Edits to an antibody Fv against Aquifex aeolicus aq_668

The target was the uncharacterized protein aq_668 from Aquifex aeolicus, possibly a single domain of it: MSSVKFLQNLKRINEEDLRNLMEKGETFVLYVRSERLYDKVKEIFDVDVVFPELAKSFEGIPFYWGDADELKELNVIPPSVLIFKEGKPVEFLQGIKTWAEYTRKLKESLLC

The starting Fv, numbered sequentially along each chain: VH: EVTLKESGPALVKPTQTLTLTCTFSGFLIHEYGVNVGWIRQPPGKALEWLANIGLGDIKYYNPSLKNRLTISKDTSKNQVVLTMTNMDPVDTATYYCARITPTGEIVWGQGTMVTVSS VL: DIQMTQSPSSLSASVGDRVTITCLASEDINVYLAWYQQKPGKAPKLLIYAADFLGSGVPSRFSGSGSGTDYTLTISSLQPEDFATYYCQQLYSPSYTFGGGTKVEIK

Computed backbone of the complex, before any changes:
Amino acid sequence: MSSVKFLQNLKRINEEDLRNLMEKGETFVLYVRSERLYDKVKEIFDVDVVFPELAKSFEGIPFYWGDADELKELNVIPPSVLIFKEGKPVEFLQGIKTWAEYTRKLKESLLC
Amino acid sequence: EVTLKESGPALVKPTQTLTLTCTFSGFLIHEYGVNVGWIRQPPGKALEWLANIGLGDIKYYNPSLKNRLTISKDTSKNQVVLTMTNMDPVDTATYYCARITPTGEIVWGQGTMVTVSS
Amino acid sequence: DIQMTQSPSSLSASVGDRVTITCLASEDINVYLAWYQQKPGKAPKLLIYAADFLGSGVPSRFSGSGSGTDYTLTISSLQPEDFATYYCQQLYSPSYTFGGGTKVEIK
Repeated sequence: MSSVKFLQNLKRINEEDLRNLMEKGETFVLYVRSERLYDKVKEIFDVDVVFPELAKSFEGIPFYWGDADELKELNVIPPSVLIFKEGKPVEFLQGIKTWAEYTRKLKESLLC
Repeated sequence: EVTLKESGPALVKPTQTLTLTCTFSGFLIHEYGVNVGWIRQPPGKALEWLANIGLGDIKYYNPSLKNRLTISKDTSKNQVVLTMTNMDPVDTATYYCARITPTGEIVWGQGTMVTVSS
Repeated sequence: DIQMTQSPSSLSASVGDRVTITCLASEDINVYLAWYQQKPGKAPKLLIYAADFLGSGVPSRFSGSGSGTDYTLTISSLQPEDFATYYCQQLYSPSYTFGGGTKVEIK
């Protein structure tokens, strides 16, 4: 069974949801993963595990996730963590990163 | 079906600035949802990555060429634009644009030959 | 930047031969590797993505394998239309670097 179960307490979004969030000028974090590539891309497991922990550490900012096959217009390579500020993507973190790098980027993007 | 087509001058003089455009058909670029790269290939030589523009206008450049390259999106014309300054005869190459898809598939343009000579 | 070392740089083979081309990445690229075929005067054509997924319309005699830093393209039975130059490309980290290419020539 895939590690997608670690994301069960976070909201899964699709393309239409993303468009609505962007049009409303929302600030949020989006994790894009792939179930289809899960068995081949080892880093998907790593980000599946770390992303919910990041969400717990940054209260007050929504953390969402989605599958690349349901977010085709994003055209990102999974696994990727994206930071949106006021409806615009301001940071793109492809692959697994260190906790320090995730937290630094979140603080830089959200405090500026 | 997504297709890409490069356009720009076939001949450029040394020190001039090259501007290339990549025009998409079958897909509308937005402020999100584009990951487009530029690649060049000198005659008889290997492929060399130049630059990418992706989500939110996040840009990546080949470090050896970083000071010479600018990449941007023009959503009103459905285009991605590459500008390369201070052209030199060693920059003579076929220039390609390519789109990376979420599945890892890559769609290439047919390429445009740019000759740099005095 | 992740360096891609492709070998051999050229090879000679006959129709029907099994051909193997390798790419070595300077660091783990986690299967984010593509293989291309390029004929003179043409744009590269995608053969394999994500290390072992066959591109659309690509004959089944082409296959990819590998993980970590080591990747391989195999042509199980070389055909006349397969004489071309082959490139790998890593798509793991921006600066999406290419291998130096492998020219496959008729023996």

All structures and binding effects here were predicted by a model, so experiments might show something different.

The first mutant, heavy-chain p.Pro102Lys, was a predicted loss against the starting design. Proline had rested against target Ala68, Lys72 and Asn75. Lysine hydrogen-bonded to the Lys72 backbone but left Asn75, and heavy-chain Tyr32 came away from target Glu73 and Leu74. The loop may have depended on proline's rigidity.

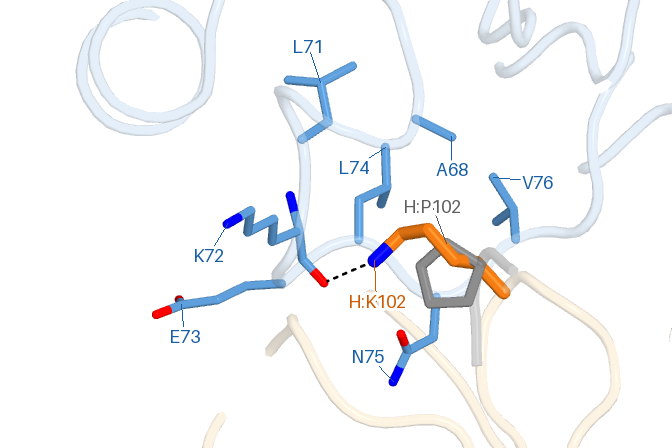
Heavy-chain p.Pro102Lys, with the old side chain gray, the new one orange, and target residues including Ala68, Lys72 and Asn75 blue. Throughout, dashed lines are the polar contacts of just the one model drawn; only those that persist from model to model count as bonds in the text.

Combining heavy-chain p.Tyr32Ser and p.Gly33Ser with light-chain p.Tyr32Trp left the modelled interaction about the same, so the start remained the running best. Heavy-chain Ser32 kept target Met22 but gave up hydrogen bonds to Arg19 and Glu73, while heavy-chain Ser33 settled against that glutamate. The light-chain tryptophan traded a hydrogen bond to the target Pro78 backbone for wider nonpolar contact. These changes may have offset each other.

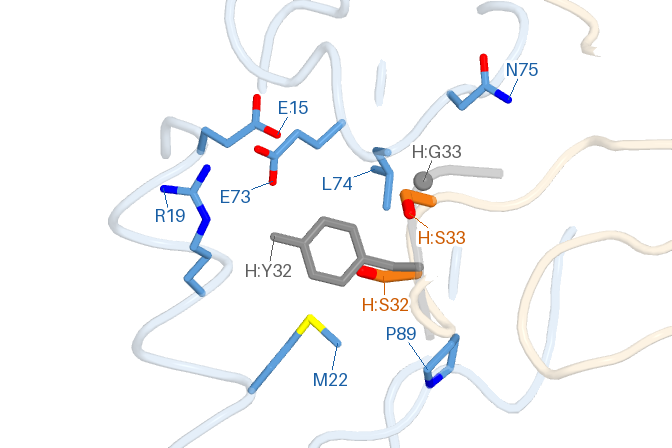
Heavy-chain p.Tyr32Ser and p.Gly33Ser beside target Arg19, Met22 and Glu73.

With p.Thr101Asn in heavy-chain CDR3, the modelled interaction got stronger, and this became the running best. The residue's own contacts did not explain it, since it lost a backbone hydrogen bond to target Asn75. The benefit may have come from the loop resettling: heavy-chain Pro102 reached target Ile77, and heavy-chain Thr103 met target Pro78 and swapped its packing against Arg36 for a backbone hydrogen bond.

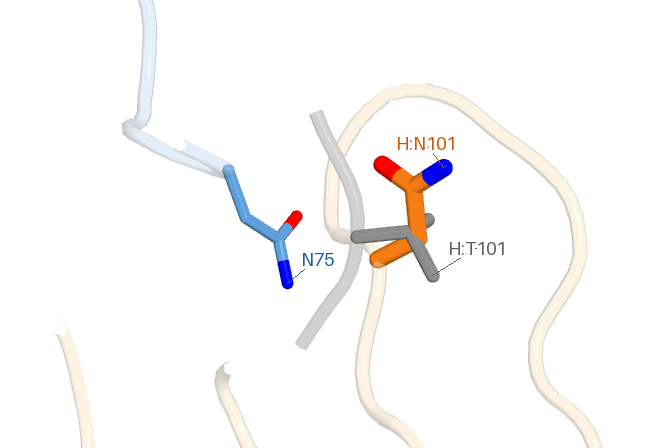
Heavy-chain p.Thr101Asn beside target Asn75.

On that background, p.Tyr32Val in heavy-chain CDR1 made no real predicted difference and was not kept. Valine touched target Met22, as tyrosine had, and added Pro89, suggesting that this spot did not require an aromatic ring.

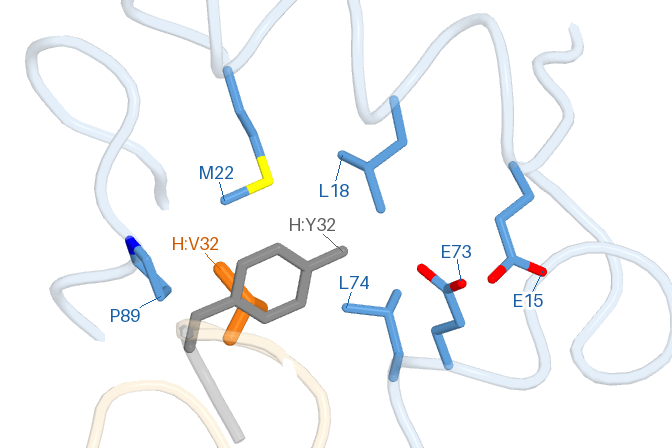
Heavy-chain p.Tyr32Val near target Met22, Leu74 and Pro89.

The p.Leu91Phe mutant, in light-chain CDR3, was less likely to bind, by the model. Leucine had only grazed target Ile77, whereas phenylalanine made a backbone hydrogen bond to target Gln94. However, heavy-chain contacts with target Met22, Leu37 and Asn75 were lost, so the larger ring may have shifted how the Fv sat.

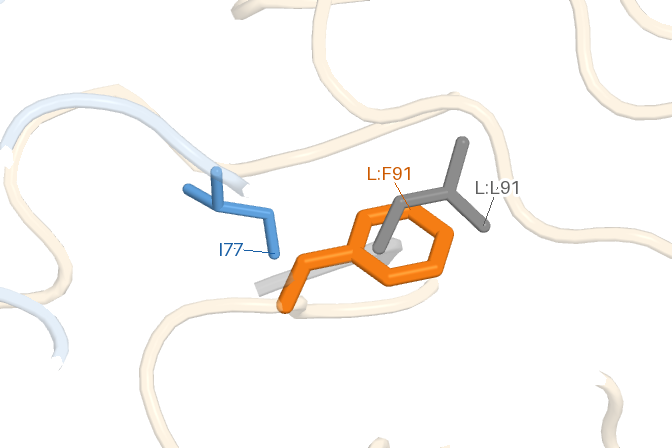
Light-chain p.Leu91Phe beside target Ile77.

Tried alone, p.Tyr32Trp in light-chain CDR1 weakened the modelled interaction. Tryptophan covered the same target patch of Leu37, Val41, Ile77 and Pro78, without tyrosine's hydrogen bond to the Pro78 backbone. Heavy-chain Leu55 and Ile58 also lost target Phe92. The indole seemed to add bulk without reaching anything new.

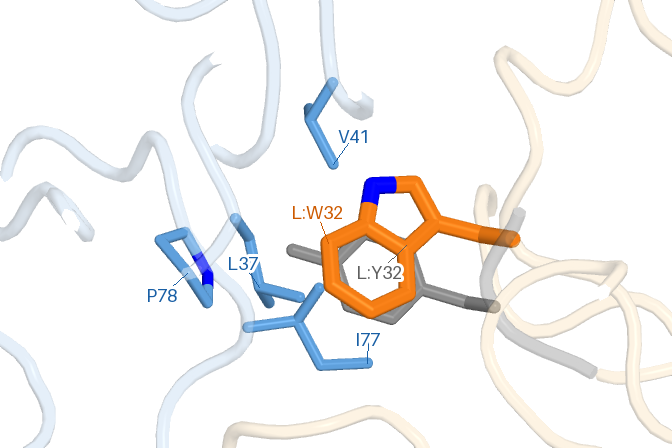
Light-chain p.Tyr32Trp among target Leu37, Val41, Ile77 and Pro78.

The edit p.Asp52Gln in light-chain CDR2 brought a large predicted loss. Aspartate had formed a salt bridge with target Lys40, and with neutral glutamine the model could not place the Fv reliably. The charge pair was probably an anchor, though there were no dependable new contacts to examine.

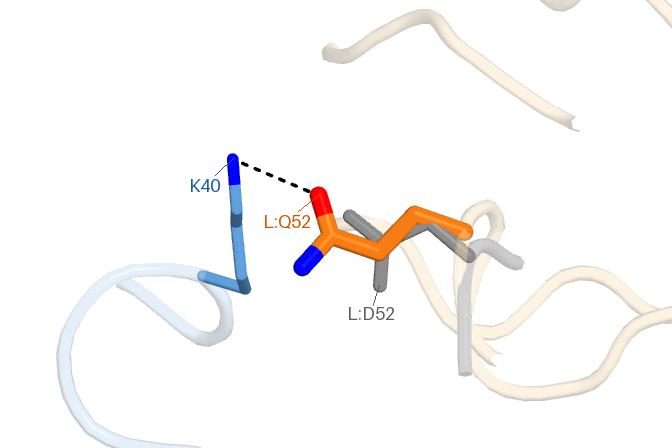
Light-chain p.Asp52Gln with target Lys40.

Heavy-chain p.Asn101Gly and p.Thr103Ile, together with light-chain p.Asn30Gly, made the modelled interaction weaker. Isoleucine lay against target Arg36 and Leu37 but lacked threonine's backbone hydrogen bond to Arg36 and its contact with Pro78. Like the asparagines they replaced, the glycines contributed little contact, and they may have loosened their loops. No single edit could be blamed.

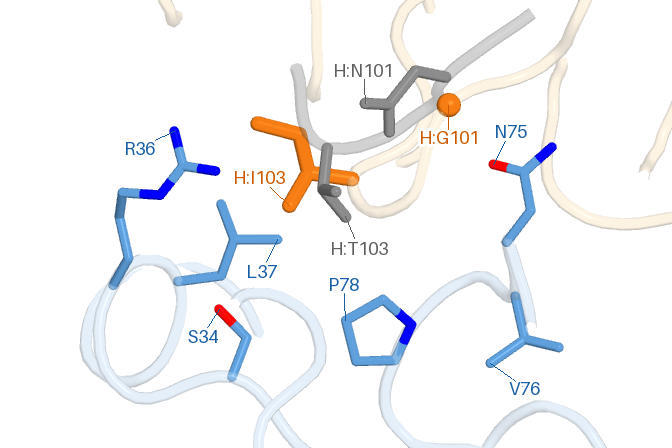
Heavy-chain p.Thr103Ile and p.Asn101Gly near target Arg36, Leu37, Asn75 and Pro78.

A mutant carrying heavy-chain p.Tyr32Ile and p.Asn101Tyr plus light-chain p.Leu91Ile was far less likely to bind, by the model. The heavy-chain isoleucine extended beyond target Met22 to Arg19, Glu73 and Leu74, the light-chain one closed on Ile77, and the new tyrosine only skimmed Asn75. Meanwhile heavy-chain Pro102 lost target Ile77, and heavy-chain Thr103 lost target Arg36 and Leu37. Unseating that loop plausibly outweighed the added packing.

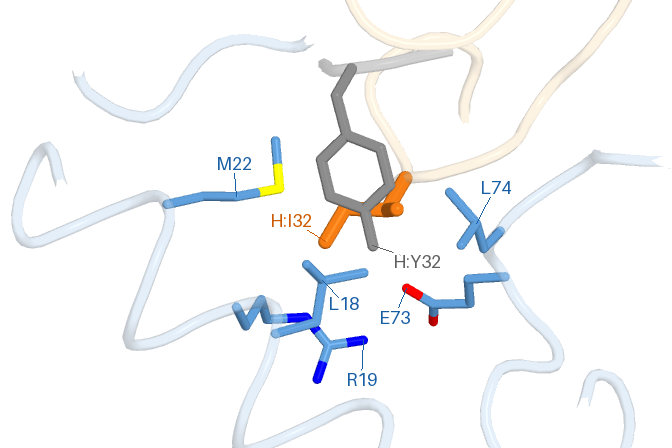
Heavy-chain p.Tyr32Ile near target Arg19, Met22, Glu73 and Leu74, with the old binder laid onto the new pose.

Heavy-chain p.Thr103Tyr with light-chain p.Tyr32Val and p.Tyr92Ser gave a large predicted loss. Light-chain Val32 retained only Ile77 of the target patch that the ring had covered. Heavy-chain Tyr103 exchanged target Leu37 for Ala68, and light-chain Ser92 preserved the backbone hydrogen bond to target Gln94. Uncovering the nonpolar patch was a likely cost, although the edits were not tested separately.

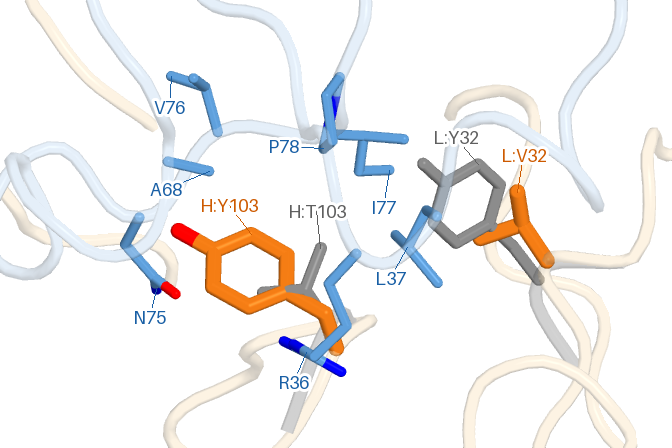
Heavy-chain p.Thr103Tyr and light-chain p.Tyr32Val near target Arg36, Leu37, Ile77 and Pro78.

The modelled interaction became much weaker with heavy-chain p.Thr103Gln alone. Glutamine kept the backbone hydrogen bond to target Arg36, added a hydrogen bond to Ser34 and reached Ala68, but left Pro78. Light-chain contacts with target Val41 and Gln94 also slipped. A compact side chain apparently fitted better here than a long one with more partners.

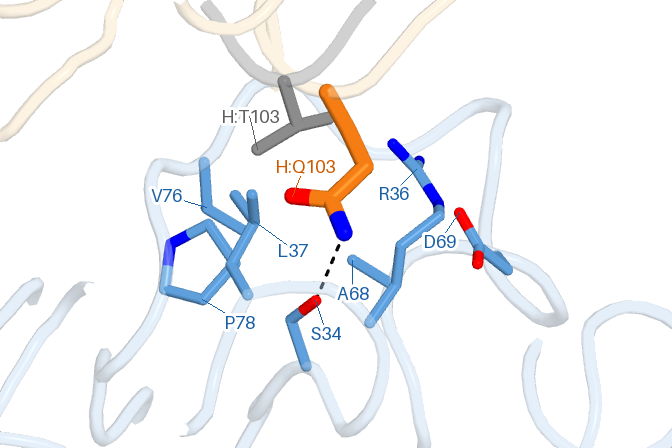
Heavy-chain p.Thr103Gln among target Ser34, Arg36, Leu37, Ala68 and Pro78.

In heavy-chain CDR1, p.His30Phe was a predicted loss. Histidine had scarcely reached target Glu73, while phenylalanine pressed against both Arg19 and Glu73, and light-chain Tyr92 lost its backbone hydrogen bond to target Gln94. A nonpolar ring may have been a poor neighbour for these charged residues.

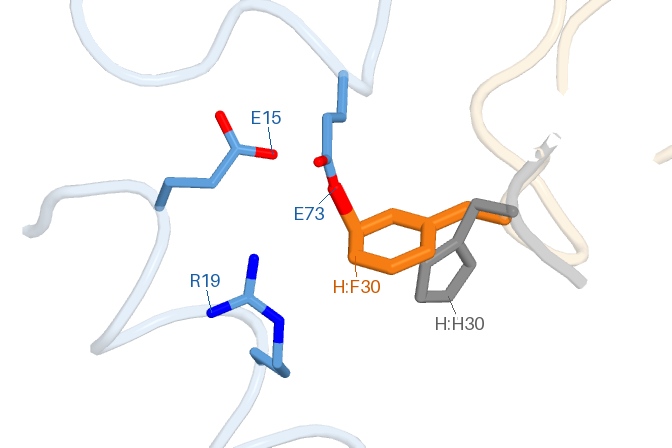
Heavy-chain p.His30Phe beside target Glu15, Arg19 and Glu73.

Predicted binding hardly moved with p.Ala50Leu in light-chain CDR2, and the edit was dropped. Leucine firmed up alanine's faint contact with target Leu37 and made a backbone hydrogen bond to Lys40. Heavy-chain Leu55 lost target Leu74 and Phe92, which perhaps cancelled any benefit.

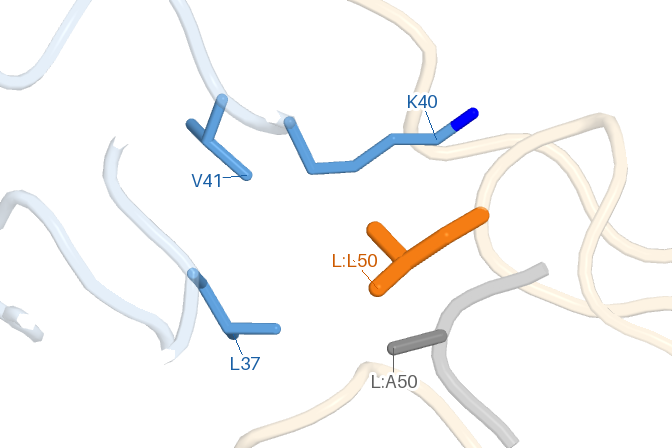
Light-chain p.Ala50Leu near target Leu37, Lys40 and Val41.

Together, heavy-chain p.Tyr32Ser and p.Leu55Phe and light-chain p.Tyr32Trp made the Fv far less likely to bind, by the model. Phenylalanine spread beyond target Leu74 and Phe92 to Val76, Leu82, Phe84 and Pro89, and serine moved from target Met22 to Glu73. Tryptophan again lacked the hydrogen bond to target Pro78, and heavy-chain CDR3 lost contacts with target Arg36 and Ile77. The combined result could not show what each edit was worth.

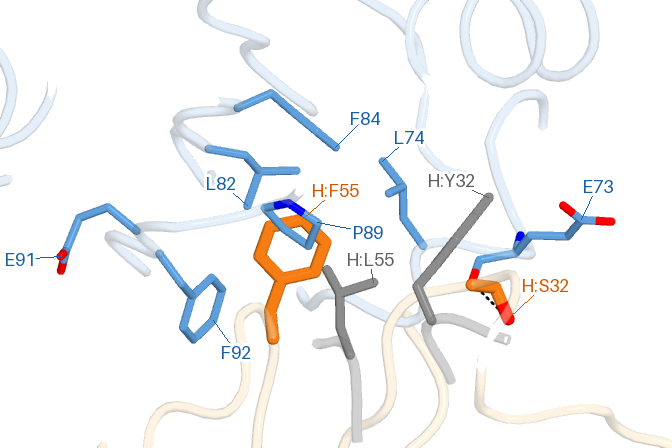
Heavy-chain p.Leu55Phe and p.Tyr32Ser near target Glu73, Leu74, Phe84 and Phe92.

The light-chain framework edit p.Tyr49Trp was about neutral in the model and was not carried forward. Tryptophan leaned on target Arg36, which tyrosine had only brushed, but light-chain Tyr32 no longer packed against target Pro78. This looked like an even trade.

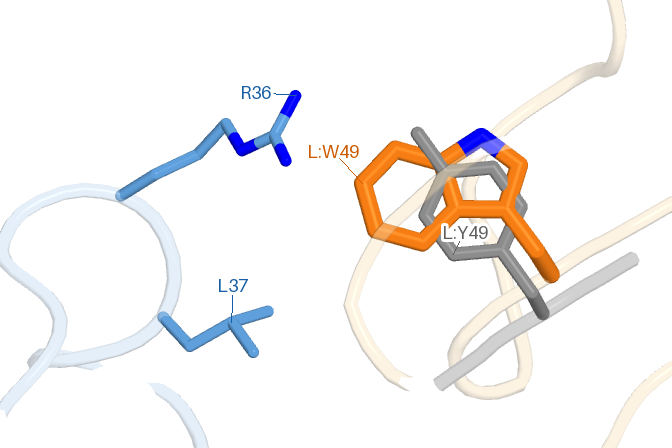
Light-chain p.Tyr49Trp beside target Arg36 and Leu37.

Heavy-chain p.Asn35Asp with light-chain p.Asn30Arg and p.Tyr32Phe produced a predicted gain, and all these CDR1 edits entered the running best. Arginine turned a marginal contact with target Glu43 into a salt bridge. Phenylalanine still covered target Leu37, Val41, Ile77 and Pro78, so tyrosine's hydrogen bond appeared dispensable in this setting. Aspartate sat more loosely against target Asn75 than asparagine had. This mutant alone could not apportion the credit.

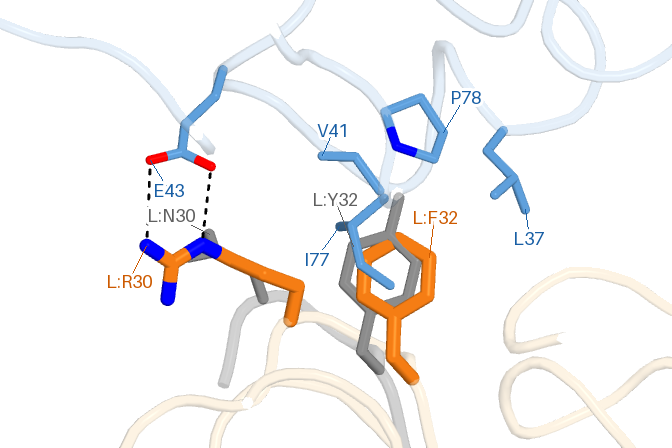
Light-chain p.Tyr32Phe and p.Asn30Arg near target Leu37, Val41, Glu43, Ile77 and Pro78.

The reversion p.Arg30Asn in light-chain CDR1 weakened the modelled interaction, so arginine stayed. Asparagine lost the salt bridge to target Glu43 and merely grazed Val41. Because the other edits remained in place, this isolated a contribution from arginine, probably through its charge and reach.

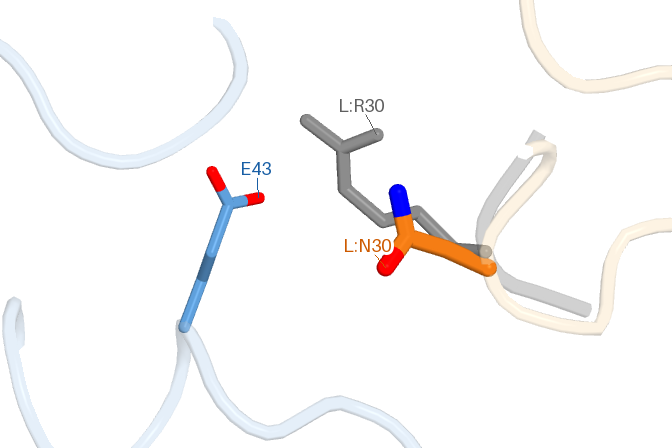
Light-chain p.Arg30Asn beside target Glu43.

On its own, p.Leu55Phe in heavy-chain CDR2 made the Fv more likely to bind, by the model, and joined the running best. The ring kept leucine's contacts with target Leu74, Pro89 and Phe92 and added Met22 and Phe84, apparently filling this hydrophobic site more fully. The earlier loss involving this edit therefore probably reflected its companion edits or the different background.

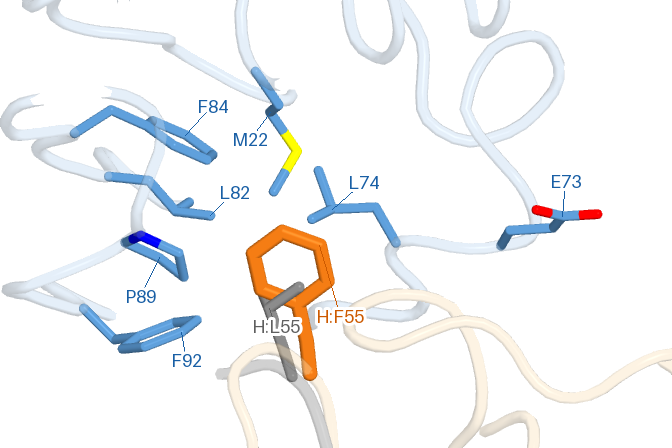
Heavy-chain p.Leu55Phe among target Met22, Leu74, Phe84, Pro89 and Phe92.

Light-chain p.Phe32Met caused a large predicted loss. Phenylalanine had spanned target Leu37, Val41, Ile77 and Pro78, whereas with methionine the model found no trustworthy arrangement of the complex. Being hydrophobic was seemingly not enough, and the patch may have needed a flat, rigid ring.

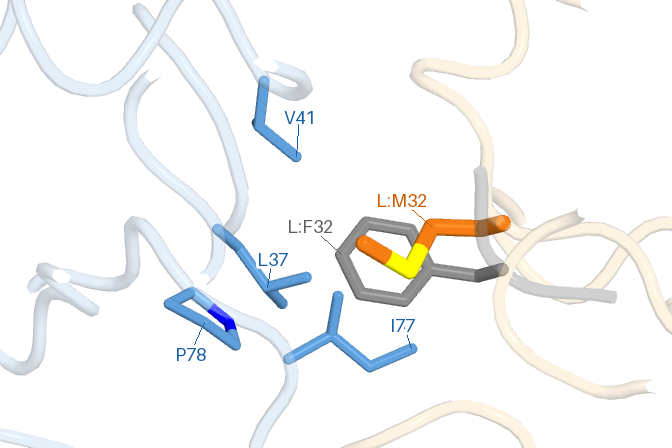
Light-chain p.Phe32Met with target Leu37, Val41, Ile77 and Pro78.

The best design overall carried heavy-chain p.Asn35Asp, p.Leu55Phe and p.Thr101Asn with light-chain p.Asn30Arg and p.Tyr32Phe. It was a large predicted gain over the start, and its interface was modelled with confidence.

Its sequence: VH: EVTLKESGPALVKPTQTLTLTCTFSGFLIHEYGVDVGWIRQPPGKALEWLANIGFGDIKYYNPSLKNRLTISKDTSKNQVVLTMTNMDPVDTATYYCARINPTGEIVWGQGTMVTVSS VL: DIQMTQSPSSLSASVGDRVTITCLASEDIRVFLAWYQQKPGKAPKLLIYAADFLGSGVPSRFSGSGSGTDYTLTISSLQPEDFATYYCQQLYSPSYTFGGGTKVEIK

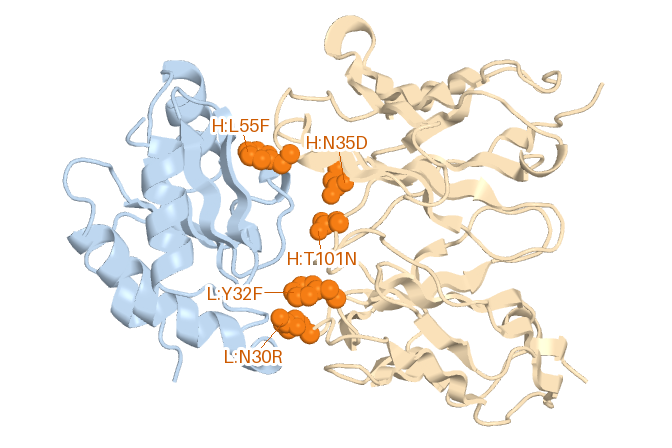
The whole final complex, with the target pale blue, the binder pale orange and side chains that differ from the start as orange spheres.

Against this target, the predictions favored a phenyl ring on each of two hydrophobic patches: heavy-chain Phe55 on target Met22, Leu74, Phe84, Pro89 and Phe92, and light-chain Phe32 on target Leu37, Val41, Ile77 and Pro78, where tyrosine also served. They favored complementary charges nearby, with light-chain Asp52 facing target Lys40 and light-chain Arg30 facing target Glu43. In heavy-chain CDR3 they preferred Asn101, Pro102 and a compact Thr103, with the loop's backbone hydrogen-bonded to target Arg36 and Asn75. Heavy-chain Asp35 and light-chain Tyr92 hydrogen-bonded to target Asn75 and Gln94, respectively, in the final model, though neither was tested alone.

The predictions argued against neutralizing either salt bridge, putting methionine or tryptophan at light-chain position 32, replacing heavy-chain Pro102 with lysine, enlarging heavy-chain Thr103, or placing phenylalanine at heavy-chain position 30 or light-chain position 91. Extra contacts at one site seldom brought a predicted gain when they cost established contacts elsewhere.